# Side-chain replacements in a minibinder designed against NusB

The starting design was an 86-residue minibinder built around three helices, and it could not be placed on its target with confidence. That target was the transcription antitermination protein NusB from Thiotrichaceae. All structures and binding outcomes described here were computed, and none was measured.

Target sequence: MAKISPQQAYVAQRRVARKLSLMAMYQWQINAESFADIYTYYQVDESMASDLRKADNEYFKVLTETAMRDADDLDEKLIPFLDRPLDQIGPIEHAVLMLGLIELRDYPEVSFKTAVNEWVNLCKKFGPEQSFKFVNGVLDKLGTELRPHEKTAS

Starting binder sequence: SEEERKRALLERANEIHARLERVEAEGPASPEAAQALIEEMERAKQAIHESGLIFPKEAVRLIVRFFMARGRVRDAHEEEEARRRQ

Each design was made from, and compared with, the current lead, which was initially the starting design. All replacements were in the binder.

## 1. Arg61Asn and Arg65Phe

Arg61Asn and Arg65Phe, both in helix 3, were together predicted to be deleterious. They removed two positive charges from neighbouring helical turns. Neither this design nor its parent had a reliable placement on the target, so no particular contact could account for the decline.

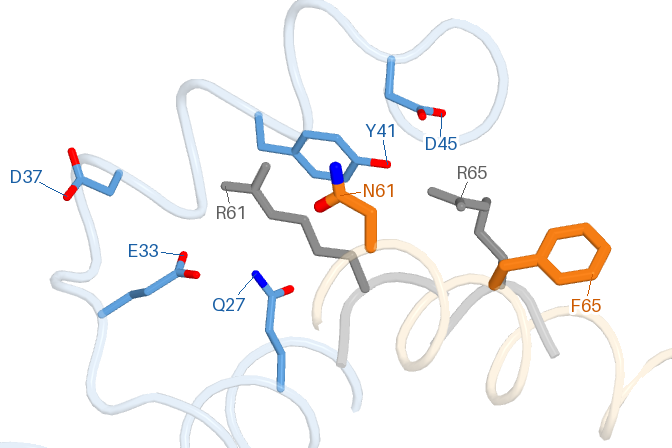
Arg61Asn and Arg65Phe near target Gln27, Glu33, Asp37, Tyr41 and Asp45, with old side chains in gray, new ones in orange and target residues in blue. These views use one predicted model apiece and draw its polar contacts as dashes; the text goes by what most predictions agree on, which may be fewer bonds.

## 2. Val60Arg and Arg61Leu

The pairing of Val60Arg with Arg61Leu was predicted to be deleterious. It effectively swapped a hydrophobic and a charged side chain between adjacent positions of helix 3. The binding mode remained uncertain, leaving the result without a structural explanation.

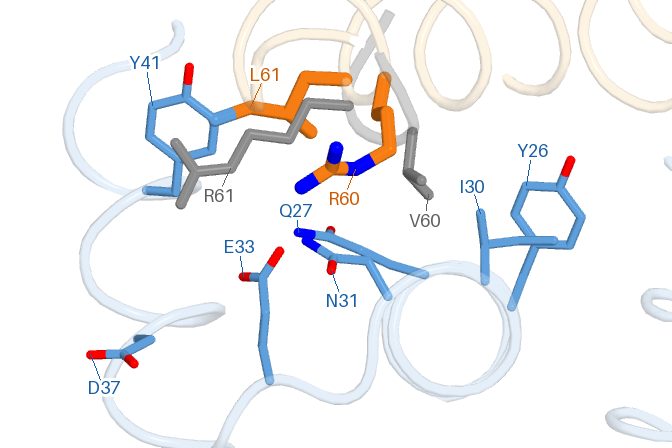
Val60Arg and Arg61Leu beside target Tyr26, Gln27, Ile30, Asn31, Glu33, Asp37 and Tyr41.

## 3. Lys57Tyr and Arg70Lys

For Lys57Tyr with Arg70Lys, the predicted effect was deleterious. One replacement put an aromatic ring near the start of helix 3, while the other preserved a positive charge further along. No dependable interface emerged to interpret, and the starting design remained the current lead.

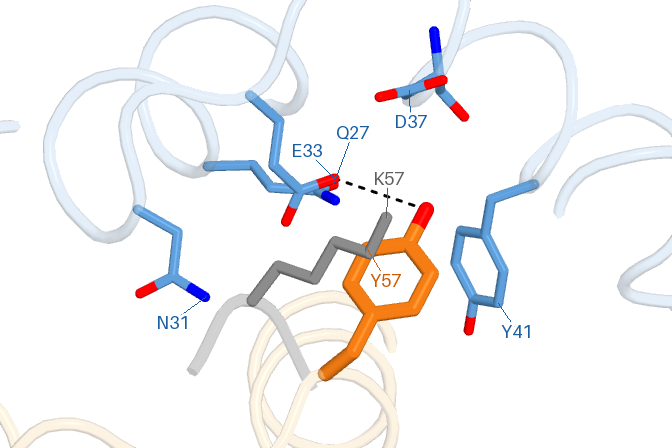
Lys57Tyr with target Gln27, Asn31, Glu33, Asp37 and Tyr41.

## 4. Glu21Arg and Arg74Lys

Glu21Arg in helix 1 and Arg74Lys in helix 3 were jointly predicted to be strongly beneficial. The binder now adopted a defined position, with Lys74 lying against target Lys125 and hydrogen bonding to its backbone. Arg21 made no persistent target contact. Its charge reversal may have suited nearby acidic target residues, but the two effects could not be separated. This design became the current lead.

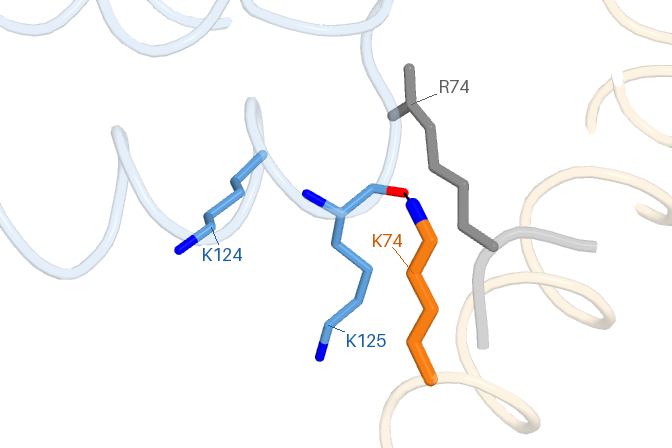
Arg74Lys beside target Lys124 and Lys125, with the old binder superimposed on the new pose.

## 5. His49Phe and Val64Pro

Combining His49Phe in helix 2 with Val64Pro in helix 3 was predicted to be strongly deleterious. His49 had touched target Ile30 and hydrogen bonded to its backbone, while Val64 had nestled against target Met23, Gln27 and Met48. The variant could no longer be placed reliably. Phenylalanine lacks histidine's hydrogen-bonding atoms and proline disrupts helices, so either could have been responsible.

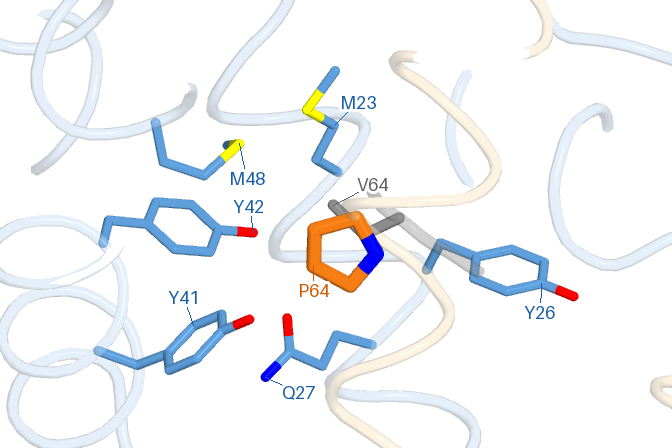
Val64Pro among target Met23, Tyr26, Gln27, Tyr41, Tyr42 and Met48.

## 6. Glu42Asp and Arg65Tyr

Glu42Asp in helix 2, together with Arg65Tyr, was predicted to be markedly deleterious. Glu42 had hydrogen bonded to target Tyr26 and touched target Pro91, whereas the shorter aspartate held no stable contact. Tyr65 lost the arginine's hydrogen bond to target Tyr41 and only grazed target Ser47. Binder His49 shifted its hydrogen bond from target Ile30 to Tyr26, and binder Met41 and Lys45 left that isoleucine, suggesting a wider disturbance.

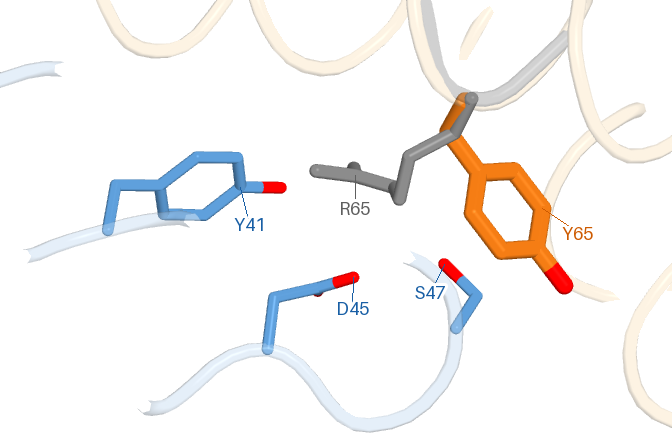
Arg65Tyr with target Tyr41, Asp45 and Ser47.

## 7. Val60Leu and Lys74Arg

The design carrying Val60Leu and Lys74Arg was predicted to be strongly deleterious. Val60 had rested against target Tyr26, Gln27 and Ile30, and Lys74 against target Lys125, but the new design had no well-defined binding mode. Leucine may have been too long for the valine's site, although the return to arginine at position 74 could also have contributed.

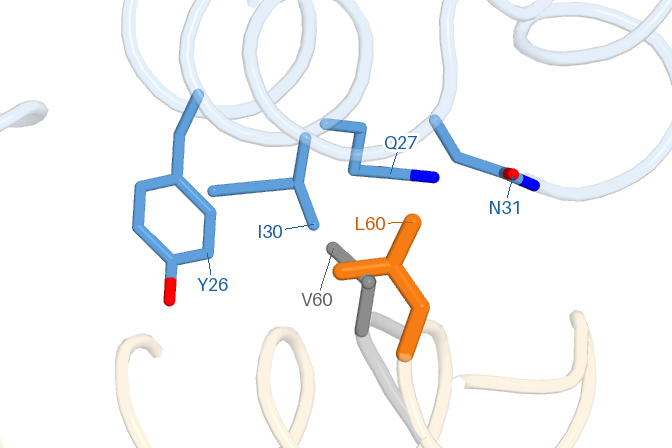
Val60Leu against target Tyr26, Gln27, Ile30 and Asn31.

## 8. Glu39Phe and Val60Ser

A strongly deleterious effect was predicted for Glu39Phe with Val60Ser. Position 39, in helix 2, had no lasting target contact in either form. Ser60 stayed against target Gln27 and Ile30 and gained a hydrogen bond to target Asn31, but lost target Tyr26. A new salt bridge from binder Arg21 to target Glu46 accompanied the loss of helix 2 contacts with target Tyr26 and Ile30. The added polar interactions apparently did not compensate.

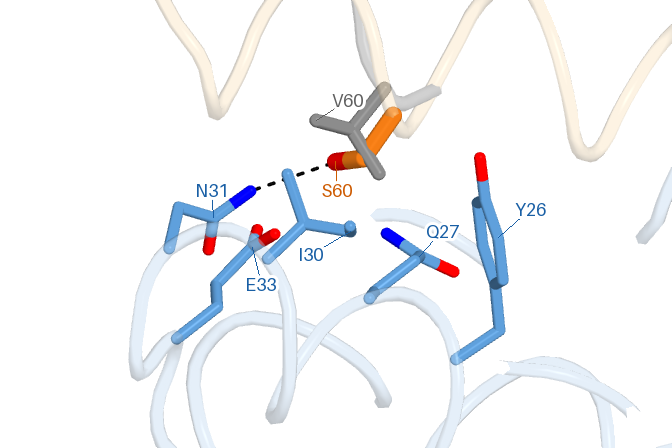
Val60Ser with target Tyr26, Gln27, Ile30, Asn31 and Glu33.

## 9. His49Leu and Val60Tyr

His49Leu and Val60Tyr were together predicted to be highly deleterious. Both original residues had met target Ile30, and without them the binder's position became uncertain. Leucine could not reproduce the histidine's hydrogen bond to the target backbone, and tyrosine was plausibly too bulky for the space valine had filled.

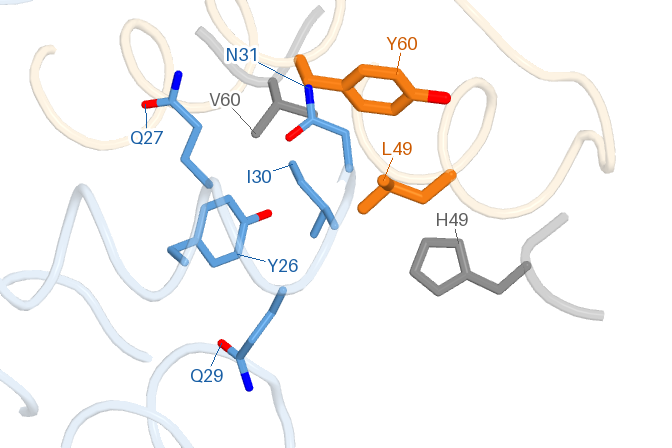
Val60Tyr and His49Leu around target Tyr26, Gln27, Gln29, Ile30 and Asn31.

## 10. Arg70His and Lys74Arg

Arg70His with Lys74Arg was predicted to be strongly beneficial. Arg70 had brushed target Phe126, and His70 similarly brushed target Lys125. Arg74 kept the lysine's contact and backbone hydrogen bond with that same Lys125.

The larger change was in helix 2. Binder Glu42 gave up its hydrogen bond to target Tyr26, and binder Met41 and Lys45 left target Ile30. Lys45 instead lay against target Phe126 and hydrogen bonded to the target backbone at Lys125 and Gly127. This repositioning may explain the gain, though neither replacement was tested alone. Both were carried forward in the current lead.

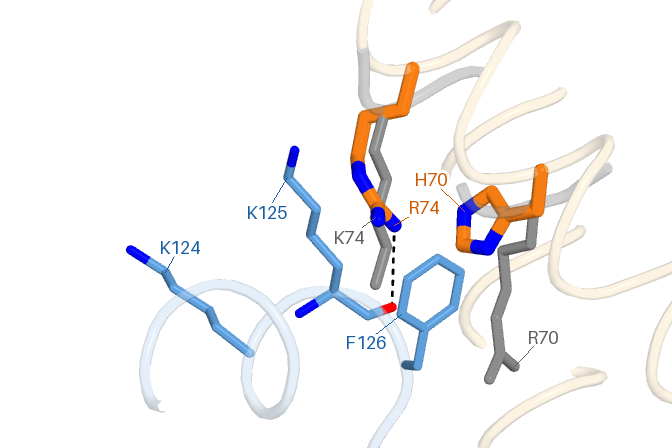
Lys74Arg and Arg70His beside target Lys124, Lys125 and Phe126.

## 11. His49Phe and Val60Ala

His49Phe combined with Val60Ala was predicted to be strongly deleterious. In the current lead, His49 sat against target Ile92, Gly127 and Pro128 and hydrogen bonded to the backbone of target Phe126. Phe49 merely skimmed target Tyr26, while the smaller Ala60 lost that tyrosine but kept target Gln27 and Ile30. Binder Lys45 also let go of the target's Lys125–Gly127 segment, suggesting that helix 2 had slipped despite new contacts elsewhere.

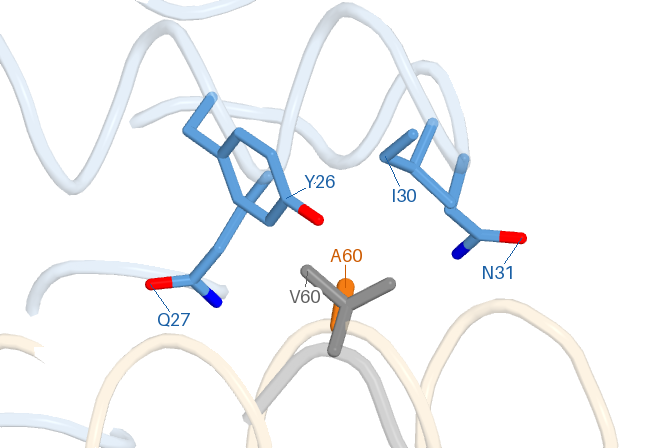
Val60Ala with target Tyr26, Gln27, Ile30 and Asn31.

## 12. His49Phe and Val60Asn

Pairing His49Phe with Val60Asn was predicted to be severely deleterious. Phe49 lay against target Ile30 in place of the histidine's loop contacts, and binder Gln46 pulled away from target Pro128 and Glu129. Asn60 exchanged the valine's packing for a hydrogen bond to target Asn31. As with serine, a polar group appeared to be a poor substitute for a close hydrophobic fit.

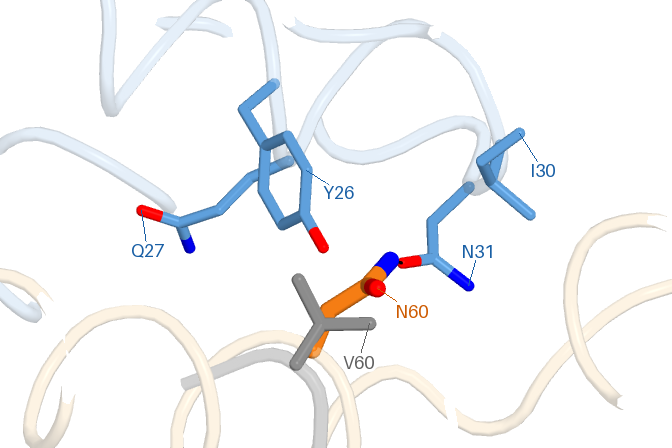
Val60Asn with target Tyr26, Gln27, Ile30 and Asn31.

## 13. His49Phe and Val64Pro

Applied to the current lead, His49Phe and Val64Pro were predicted to be strongly deleterious. Val64 had been surrounded by target Met23, Tyr26, Gln27 and Met48, and His49 had engaged the target around Phe126. As in design 5, no reliable placement survived, consistent with a distorted helix 3, a lost histidine hydrogen bond, or both.

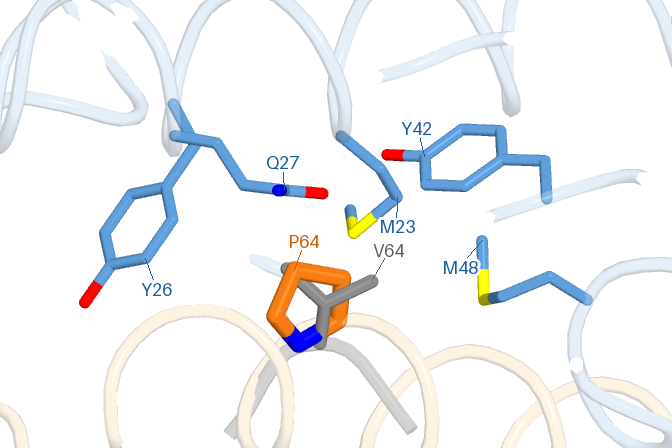
Val64Pro among target Met23, Tyr26, Gln27, Tyr42 and Met48.

## 14. Gln46Lys and Arg72Lys

The prediction for Gln46Lys in helix 2 with Arg72Lys in helix 3 was strongly deleterious. Gln46 had lain along target Pro128 and Glu129 and hydrogen bonded to the latter's backbone. Lys46 made only glancing contact with that glutamate, despite their opposite charges. Lys72 retained the arginine's salt bridge to target Asp51. The visible loss was therefore at position 46, although position 72 could not be ruled out.

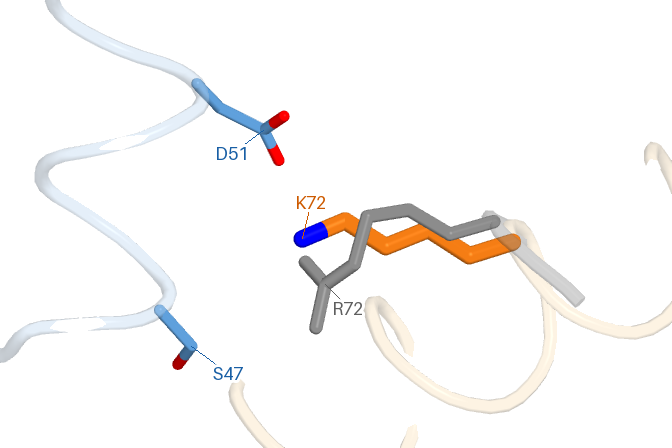
Arg72Lys with target Ser47 and Asp51.

## 15. Lys45Trp and Phe67Ala

Lys45Trp and Phe67Ala were jointly predicted to be deleterious. Trp45 stayed against target Phe126, hydrogen bonding to its backbone in place of the lysine's bonds to target Lys125 and Gly127. In helix 3, Ala67 still met target Met23 and Phe126 but no longer reached target Tyr26. Binder His49 lost target Gly127, while binder Met68 gained target Leu20. The partial survival of both sites may have limited the damage.

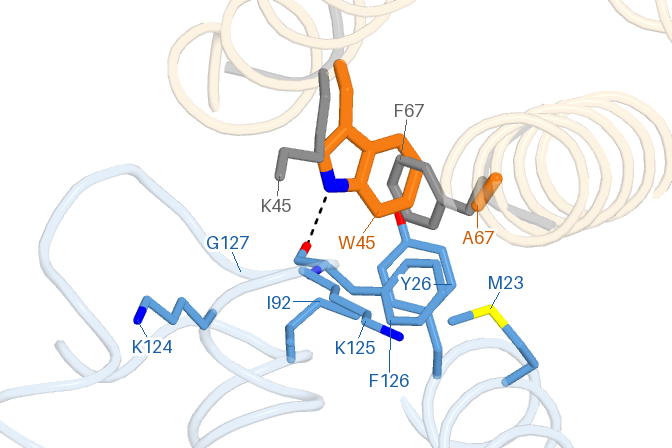
Lys45Trp and Phe67Ala with target Met23, Tyr26, Ile92, Lys124, Lys125, Phe126 and Gly127.

## 16. Lys57Ile and Arg61Gln

Lys57Ile together with Arg61Gln was predicted to be strongly deleterious. Ile57 preserved the lysine's contact with target Glu33 and also met target Asn31, hydrogen bonding through its own backbone. Gln61 remained against target Tyr41 but lacked the arginine's salt bridge to target Glu33. Removing both positive charges beside this acidic residue probably outweighed the added contact.

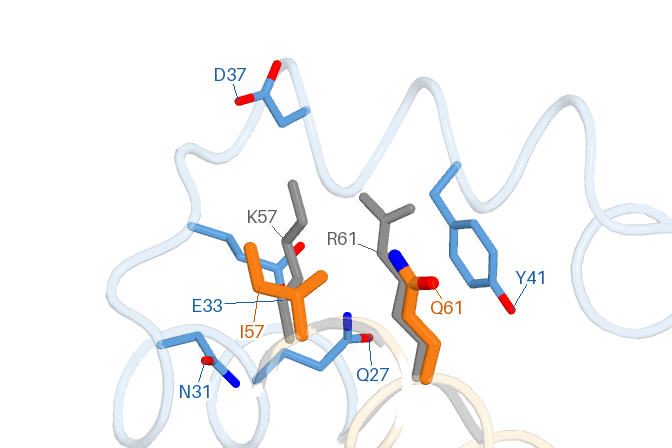
Arg61Gln and Lys57Ile near target Gln27, Asn31, Glu33, Asp37 and Tyr41.

## 17. Met41Gly and Arg74Gln

Met41Gly in helix 2 with Arg74Gln was predicted to be beneficial. Neither residue at position 41 held a steady target contact. Gln74 only grazed target Lys125, losing the arginine's backbone hydrogen bond, and binder Lys45 lost its bond to target Gly127. Meanwhile, binder Arg21 gained contact with target Ser47, and binder Lys57 with target Asn31, including a hydrogen bond from its own backbone. Less repulsion from target Lys125 may have helped, but the contacts gave no clear explanation. Both replacements were kept.

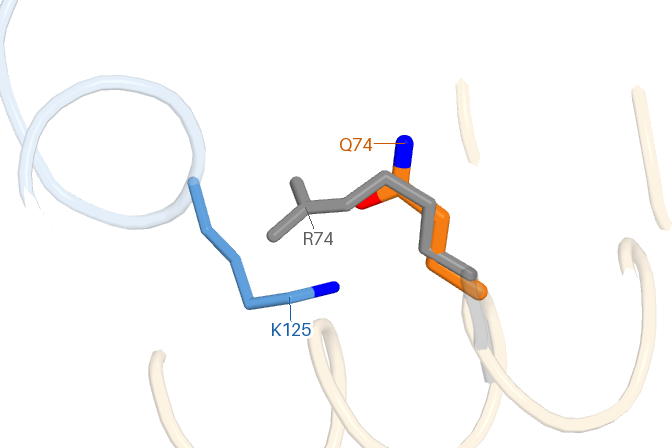
Arg74Gln beside target Lys125.

## The final design and what NusB favors

Design 17 was the best overall, with a confidently modelled interface and a large predicted improvement over the start. It differed from the starting design by Glu21Arg, Met41Gly, Arg70His and Arg74Gln, all outside the centre of the interface.

Final binder sequence: SEEERKRALLERANEIHARLRRVEAEGPASPEAAQALIEEGERAKQAIHESGLIFPKEAVRLIVRFFMAHGRVQDAHEEEEARRRQ

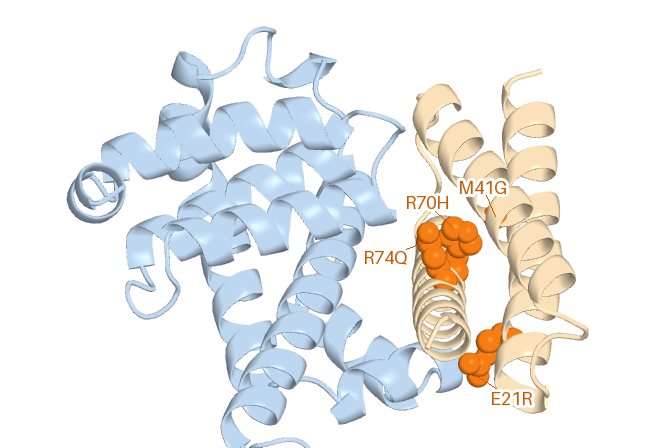
The final complex, with the target in pale blue, the binder in pale orange and side chains that differ from the start as orange spheres.

Because replacements came in pairs, the preferences at individual positions are inferences. The predictions favored a hydrophobic face on helix 3, where binder Val60, Ile63, Val64, Phe67 and Met68 covered a target patch centred on Met23, Tyr26, Gln27 and Met48. Compact valines suited positions 60 and 64, and an aromatic ring suited position 67.

Around this core, the predictions favored complementary charges: binder Lys57 and Arg61 near target Glu33, binder Arg65 with target Asp45, binder Arg72 with target Asp51, and binder Asp75 with target Lys125. On helix 2, they favored side chains able to hydrogen bond to the target backbone from Lys125 to Glu129, as Lys45, Gln46 and His49 did. Position 74 did not need a positive charge in the final context.

The predictions argued against larger, smaller or polar residues at position 60, proline at position 64, nonpolar substitutes for His49, lysine at position 46, and removal of the positive charges facing the target's acidic residues.